# Designing an antibody against a Microvirga HMA domain

A lysine on a target loop, held between acidic side chains from both antibody chains, marks this binding site. The target is an HMA domain-containing protein from Microvirga, and the binder is an antibody Fv.

Target sequence: MYSLHIPKMSCGGCLGTVTRAIAAVDPQARVEGDLERRIVRVETSASEATLLAALKECGYPAAPLHPAVN

Starting design: VH: EVQLVQSGAEVKKPGESLRISCKGSGYTFTDHYIEWVRQMPGKGLEWMGDIYPDSSLTTYSPSFQGHVTISADKSISTAYLQWSSLKASDTAMYYCARNGGQGDKYFAYWGQGTLVTVSS VL: DIVMTQTPLSLPVTPGEPASISCKSSQSLYDSYKGKNGLTWYLQKPGQSPQLLIYWASSRASGVPDRFSGSGSGTDFTLKISRVEAEDVGVYYCQNTYDQPETFGQGTKLEIK

Predicted structure:
Amino acid sequence: MYSLHIPKMSCGGCLGTVTRAIAAVDPQARVEGDLERRIVRVETSASEATLLAALKECGYPAAPLHPAVN
Amino acid sequence: EVQLVQSGAEVKKPGESLRISCKGSGYTFTDHYIEWVRQMPGKGLEWMGDIYPDSSLTTYSPSFQGHVTISADKSISTAYLQWSSLKASDTAMYYCARNGGQGDKYFAYWGQGTLVTVSS
Amino acid sequence: DIVMTQTPLSLPVTPGEPASISCKSSQSLYDSYKGKNGLTWYLQKPGQSPQLLIYWASSRASGVPDRFSGSGSGTDFTLKISRVEAEDVGVYYCQNTYDQPETFGQGTKLEIK
């Protein structure tokens, strides 16, 4: 599971574009968007680097969120 | 009060490098995209690209990808637009702008502009 | 990319008369999540930086006179000036502010005839 901050993702159309870009990398990926925080959570077998590259290419560059340590 | 203050006018020759700046004040610099806009003499506005300074996320218009570099130094609340090799066609007014709020895409605040003149 | 098309490109107006500028987008700018259209208008007065006039299609920016109004939804948007004043001279730009890339229209030059 990856959590990614996508500061440009502020609209439903934006989330749709992001979701399609991730699906192009891994059609089995599950994507959950939070438009208020501009965060996506992605369950995928694809690497983080592959996700970040795809998101940058479609115009929605992302930064990994720092995972909390419990 | 939000202000964007750009560096002064430049006169350059083709092939020279240049970096112009945009300093933001009156807000949390890292929380907002800085947008760059070109206006060629007598022409309209062209979006060039932007940067989110917190994580240095950049986006370029296809027309400008590979031709300019956008960067920021968040320790001094400053964004940059840079050319490694200027062309005469880079002669233009360059604006920086800030969006209206986190997530809003409209350009609420504009710098005063930096005139770049590139001539032989 | 969303293409923004403004008409007219040149708009000579007699002072005191209304003016209307059209902006059409190649795709809908309606955000069902926010219930608003991501369409923005700017004015660039001669020798000045652009300034925000209208955001979210119909919201006036701070300090903008109420003779300016924006309307429209989807792909068709209009900026109206109810009574043109000499200070309204300049170039008006619409912009897609719904989805990236946030492209501009070509501009409409408003001038006093």

All structures and outcomes here are computed, not measured. Numbering runs sequentially along each chain. Binder residues are marked VH or VL, and all others belong to the target. The baseline is the best design so far.

## Design 1

VH Gln102 grazes Arg38, while VH Asn99 and VL Ser32 lack steady contacts. Gain, loss or no change from VH asparagine 99 to arginine, VH glutamine 102 to serine and VL serine 32 to aspartate?

A large predicted loss. No reliable bound structure emerges, and the three effects cannot be separated.

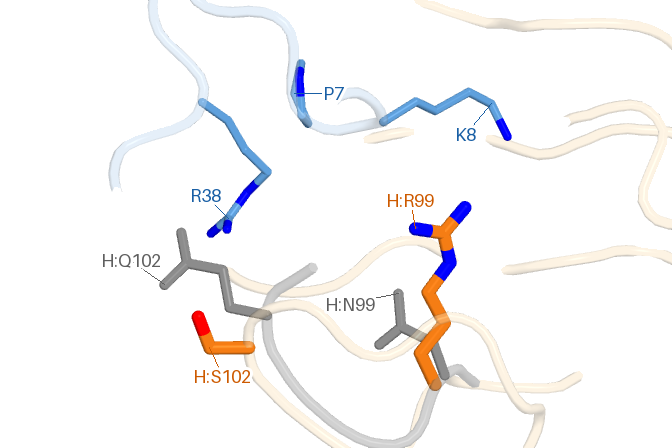
VH Ser102 and Arg99 are overlaid on the baseline near Lys8 and Arg38, with old side chains gray, new ones orange and target residues blue. Each close-up shows one of several predicted models, with close polar atoms joined by dashes; some don't hold up in repeat predictions, and the text doesn't count them.

## Design 2

VH Leu57 rests against Pro7, Pro61, Ala62 and Ala63. VL Asp31 and Tyr98 touch Cys11, and the tyrosine hydrogen-bonds to Gly13's backbone. Is binding better or worse with VH leucine 57 to isoleucine, VL aspartate 31 to serine and VL tyrosine 98 to phenylalanine?

Far worse, by prediction, with the binder's placement uncertain. Phenylalanine lacks the bonding hydroxyl, one possible cause among several.

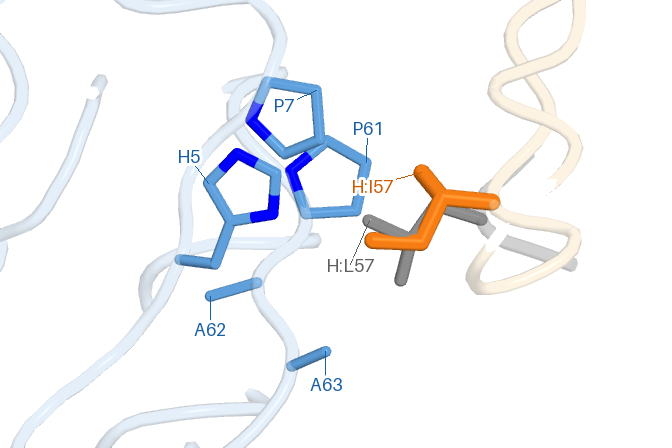
VH leucine 57 to isoleucine, near Pro7 and Pro61.

## Design 3

Does VL tyrosine 98 to tryptophan alone, replacing that partner of Cys11 and Gly13, hold the target more firmly?

No, much less firmly in the model, which settles on no arrangement. The larger ring may fit poorly among its present neighbors.

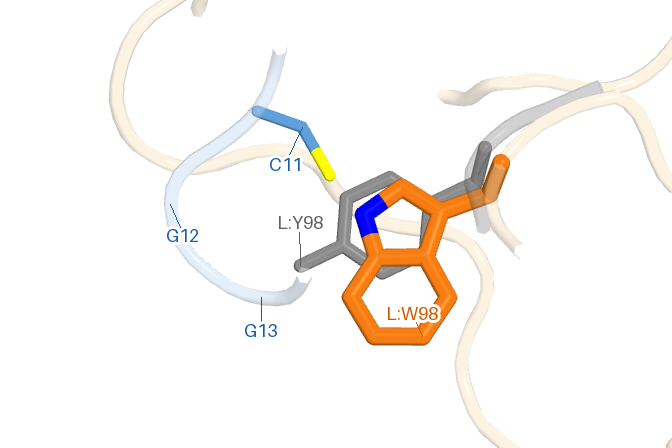
VL tyrosine 98 to tryptophan, overlaid near Cys11 and Gly13.

## Design 4

VH Leu57 covers the proline-alanine patch, VH Gln102 brushes Arg38, and VL Asp99 hydrogen-bonds to Tyr60. What are VH leucine 57 to phenylalanine, VH glutamine 102 to phenylalanine and VL aspartate 99 to methionine likely to do?

Likely diminish binding greatly. The complex is unresolved; added bulk or the missing carboxylate could be responsible.

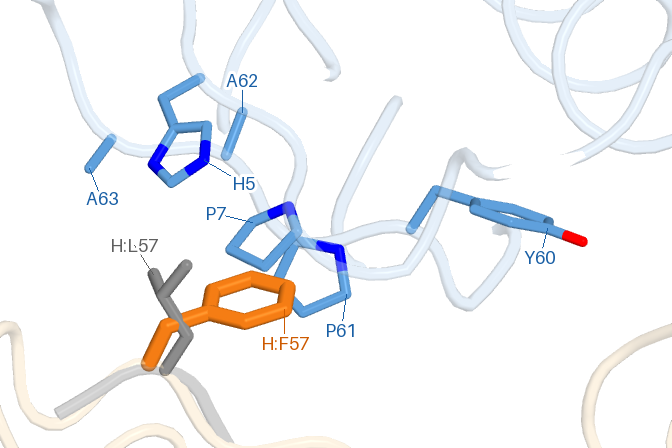
VH leucine 57 to phenylalanine, overlaid near Pro7 and Pro61.

## Design 5

VH Ser55 skims Ala63, VH Thr58 hydrogen-bonds to Lys56, and VL Asp31 touches Cys11. Suppose VH serine 55 to phenylalanine, VH threonine 58 to methionine and VL aspartate 31 to methionine are introduced. What happens?

Binding would probably weaken sharply. No dependable structure results, perhaps because three small polar groups become larger and greasy.

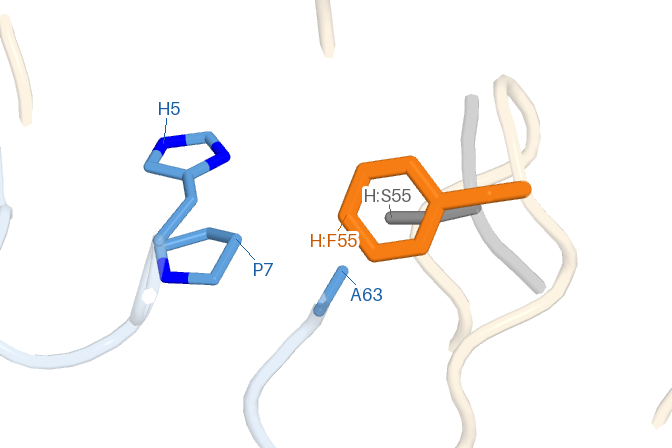
VH serine 55 to phenylalanine, overlaid near Pro7 and Ala63.

## Design 6

Is VH glutamine 102 to asparagine, shortening the residue that grazes Arg38, expected to enhance or reduce affinity?

It is expected to reduce it greatly, leaving the docking uncertain. So faint a contact does not explain this.

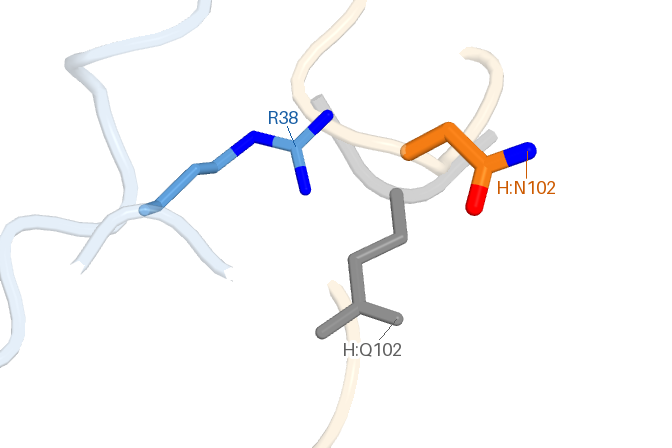
VH glutamine 102 to asparagine, near Arg38.

## Design 7

VH Lys105 hydrogen-bonds to Lys8's backbone. Gain, loss or no change from VH lysine 105 to arginine?

A predicted loss, without a trustworthy complex. The charge is kept, so arginine's broader tip may be the difficulty.

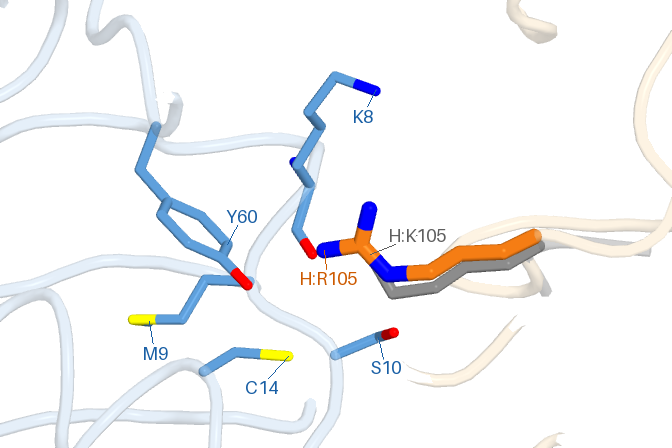
VH lysine 105 to arginine, overlaid near Lys8 and Ser10.

## Design 8

VL Asp31 lies against Cys11. Does VL aspartate 31 to proline leave binding better or worse?

The prediction is far worse, with no clear binding mode. Proline removes a charge and constrains the backbone, possibly distorting the loop.

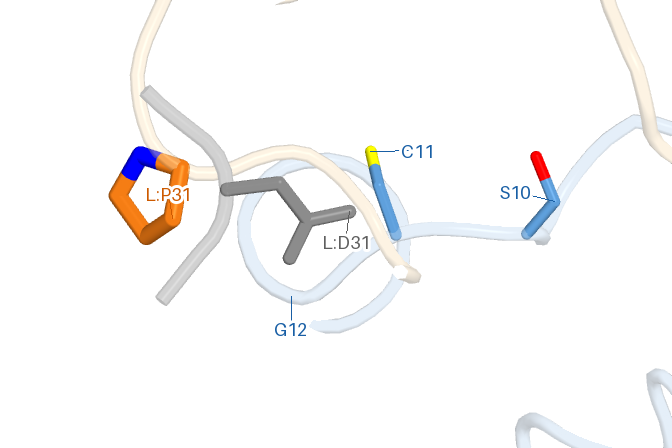
VL aspartate 31 to proline, overlaid near Cys11 and Gly12.

## Design 9

VL Glu102 forms a salt bridge with Lys8. Is the target bound more firmly after VL glutamate 102 to aspartate?

No, far less firmly by computation, and the fit is undetermined. One carbon shorter, aspartate may not reach the lysine.

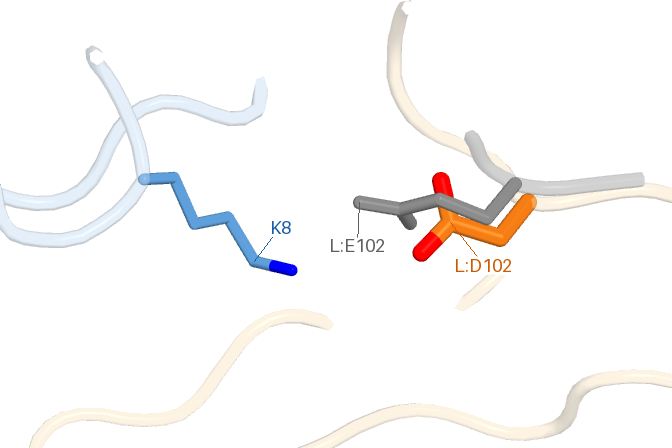
VL glutamate 102 to aspartate, overlaid near Lys8.

## Design 10

VH Leu57 meets the prolines, VH Gln102 grazes Arg38, and VL Asp99 bonds to Tyr60. What are VH leucine 57 to phenylalanine, VH glutamine 102 to glycine and VL aspartate 99 to arginine likely to do?

Likely diminish binding severely. No credible complex forms. As in design 4, crowding or loss of the aspartate may contribute.

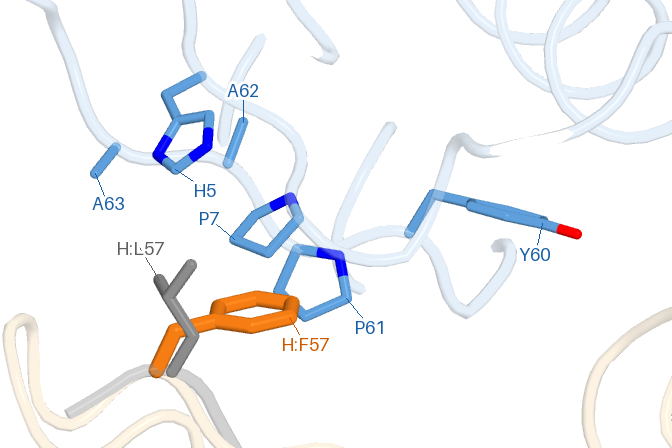
VH leucine 57 to phenylalanine, overlaid near Pro7 and Ala62.

## Design 11

VL Lys34 brushes Ser10, and VL Tyr98 meets Cys11 and Gly13. VL Gln100 bonds to Cys58's backbone and touches Gly59 and Tyr60. Suppose VL lysine 34 to tyrosine, tyrosine 98 to tryptophan and glutamine 100 to methionine are introduced. What follows?

Binding would likely improve, and this becomes the baseline. VL Tyr34 bonds to Ser10's backbone and touches Cys11, while VL Trp98 covers Cys11 and Gly13. VL Met100 lies against Lys8 and Tyr60, its backbone bonding to the latter.

Elsewhere, VH Glu35 gains a salt bridge to Lys8, VH Gln102 bonds to Arg38 and VL Asp99 to Thr17, while VH Thr59 leaves Lys8. Tryptophan alone fared badly, so its effect apparently depends on its companions.

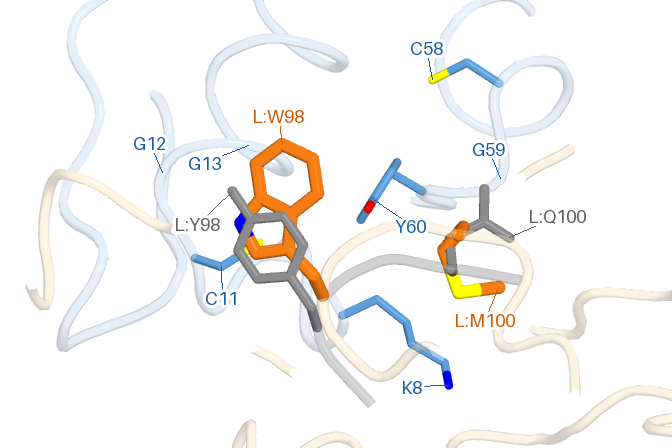
VL glutamine 100 to methionine and tyrosine 98 to tryptophan, near Lys8, Cys11 and Tyr60.

## Design 12

VH Tyr33 rests on Pro7 and Lys8, VH Leu57 on the proline-alanine patch, and VL Tyr34 on Ser10 and Cys11. Are VH tyrosine 33 to leucine, VH leucine 57 to isoleucine and VL tyrosine 34 to histidine expected to enhance or reduce affinity?

A large reduction is expected. VH Ile57 keeps its contacts and VL His34 keeps only Cys11, but VH Leu33 hardly reaches the target. VH residues 102, 103 and 105 lose their hydrogen bonds, suggesting that VH Tyr33's ring may support that loop.

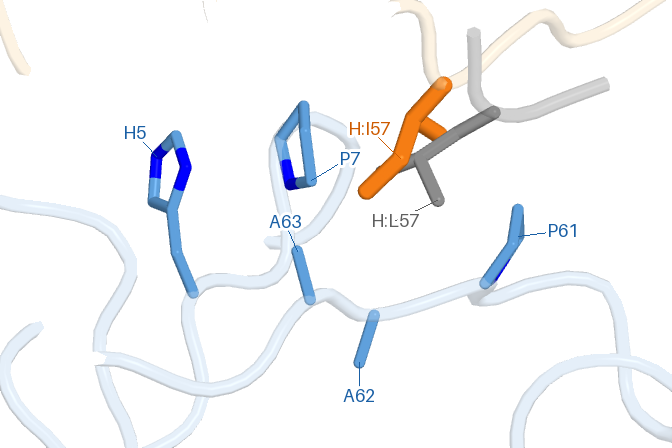
VH leucine 57 to isoleucine, near Pro7 and Pro61.

## Design 13

VH Tyr33 and Leu57 both touch Pro7, and VH Gly103's backbone bonds to Ser10. Gain, loss or no change from VH tyrosine 33 to leucine, leucine 57 to phenylalanine and glycine 103 to tyrosine?

A large computed loss, with no settled structure. Replacing glycine may strain the loop, though the other changes are also suspect.

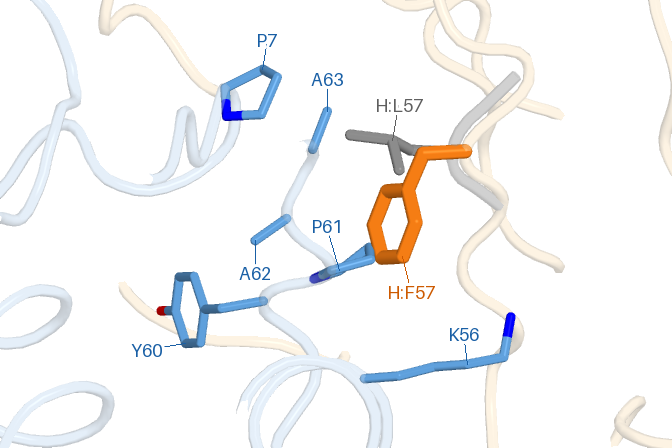
VH leucine 57 to phenylalanine, overlaid near Pro7 and Pro61.

## Design 14

VH Leu57 covers the prolines, VH Thr59 touches Gly59, and VH Gly103 bonds to Ser10. Is binding better or worse with VH leucine 57 to tryptophan, threonine 59 to serine and glycine 103 to arginine?

Far worse in the model, which cannot place the binder reliably. Two much larger side chains may crowd the interface.

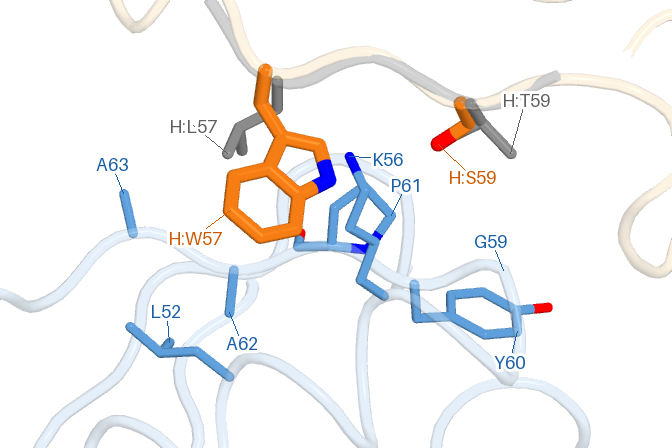
VH leucine 57 to tryptophan and threonine 59 to serine, overlaid near Gly59 and Pro61.

## Design 15

VH Gln102 now hydrogen-bonds to Arg38. Does VH glutamine 102 to asparagine grip the target more firmly than this baseline?

No, less firmly by prediction. Asparagine only skims Ser10 and Arg38, apparently too short to keep the bond.

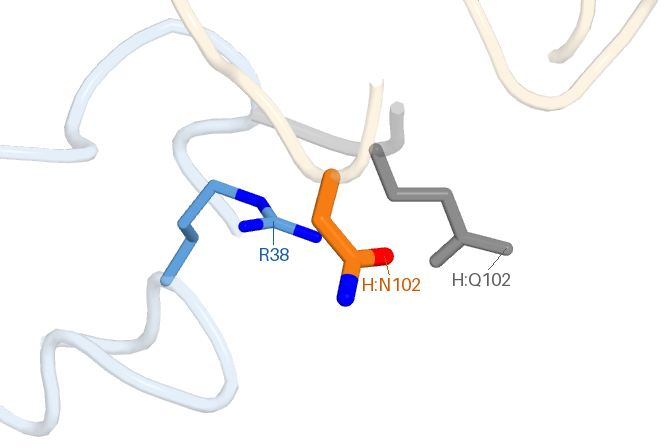
VH glutamine 102 to asparagine, near Arg38.

## Design 16

VH Tyr52 touches His5 and Pro7, VL Tyr33 touches Leu35, and VL Asp99 bonds to Thr17 and Tyr60. What are VH tyrosine 52 to aspartate, VL tyrosine 33 to phenylalanine and VL aspartate 99 to glutamate likely to do?

Likely diminish binding greatly. The arrangement is uncertain; losing the ring over Pro7 or lengthening the acid could matter.

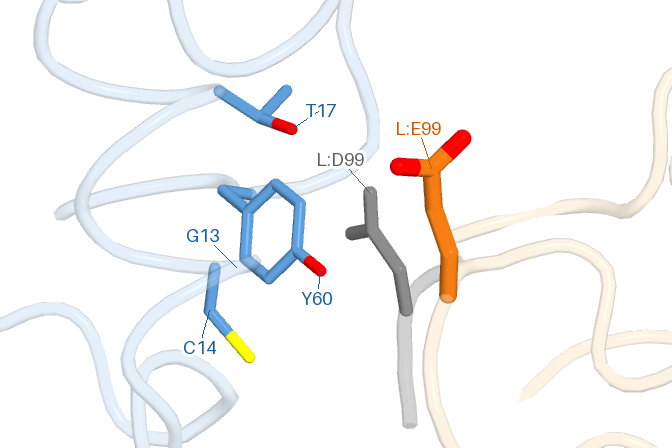
VL aspartate 99 to glutamate, overlaid near Thr17 and Tyr60.

## Design 17

VH Ser56 has no steady contact, VH Gln102 bonds to Arg38, and VH Lys105 bonds to Lys8's backbone. Suppose VH serine 56 to aspartate, glutamine 102 to asparagine and lysine 105 to histidine are introduced. What happens?

Binding would likely improve, and all three changes join the baseline. VH His105 keeps the backbone bond and also presses against Lys8. VH Asn102 rests against Arg38, while VH Asp56 finds no partner. VL Asp31 gains a bond to Gly13's backbone, and VL Met100 reaches Gly59.

Asparagine alone scores worse, so its companions probably compensate. A compact, largely neutral histidine may suit Lys8 better than another positive charge, but it is not tested alone.

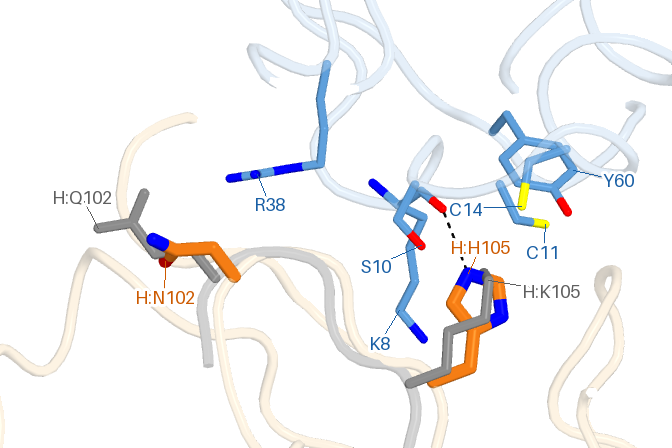
VH lysine 105 to histidine and glutamine 102 to asparagine, near Lys8 and Arg38.

## Design 18

VL Tyr34 bonds to Ser10's backbone and touches Cys11. Is VL tyrosine 34 to leucine expected to enhance or reduce affinity?

It is expected to enhance it, and the change is kept. Leucine gives up the bond but retains Cys11, and VL Asp99 now also lies against Tyr60. Nonpolar fit seems to matter more here than the hydrogen bond.

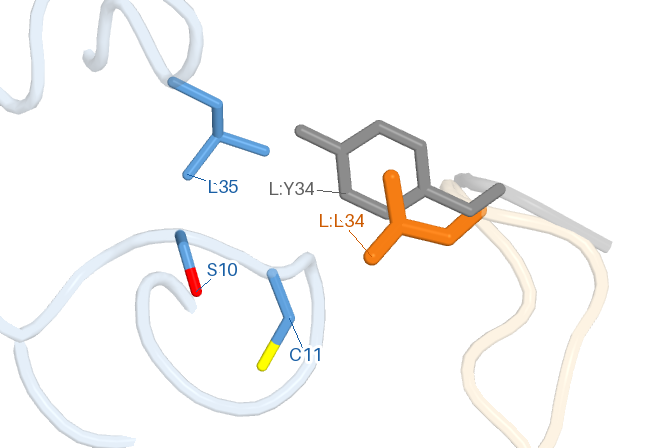
VL tyrosine 34 to leucine, near Ser10 and Cys11.

## The final design

Design 18 is the best overall, predicted to bind far better than the start, with a confidently modelled interface. It carries VH Asp56, Asn102 and His105, and VL Leu34, Trp98 and Met100.

Final sequence: VH: EVQLVQSGAEVKKPGESLRISCKGSGYTFTDHYIEWVRQMPGKGLEWMGDIYPDSDLTTYSPSFQGHVTISADKSISTAYLQWSSLKASDTAMYYCARNGGNGDHYFAYWGQGTLVTVSS VL: DIVMTQTPLSLPVTPGEPASISCKSSQSLYDSYLGKNGLTWYLQKPGQSPQLLIYWASSRASGVPDRFSGSGSGTDFTLKISRVEAEDVGVYYCQNTWDMPETFGQGTKLEIK

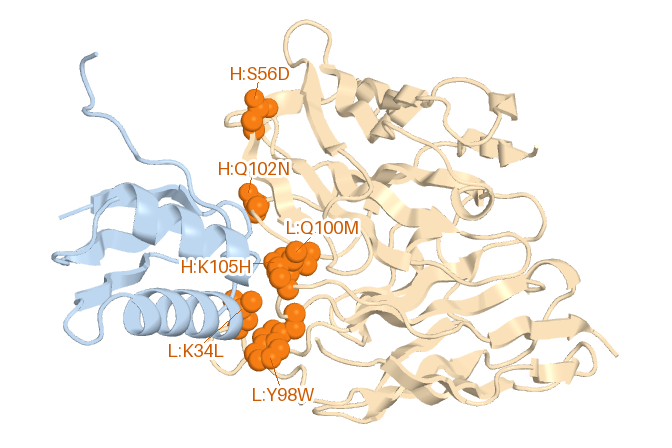
The final complex, with the target pale blue, the binder pale orange and changed side chains as orange spheres.

## What this target wants

The predictions favor surrounding Lys8 with acids, VH Glu35, VH Asp50 and VL Glu102, while VH His105 bonds to its backbone. Around Pro7 they favor the rings of VH Tyr33 and Tyr52 and the aliphatic VH Leu57. Cys11 suits nonpolar cover from VL Leu34 and Trp98, the latter favored only alongside other changes. Tyr60 pairs with the flexible VL Met100 and the short acid VL Asp99. Hydrogen bonds from VL Asp31 to the Gly12 and Gly13 backbone, VH Gly103 to Ser10 and VH Thr58 to Lys56 complete the site.

Single changes argue against shortening VL Glu102, proline at VL 31, arginine at VH 105 and asparagine by itself at VH 102. Aromatics at VH 57 and bulk at VH 103 also look unfavorable, though they are tested only in combinations.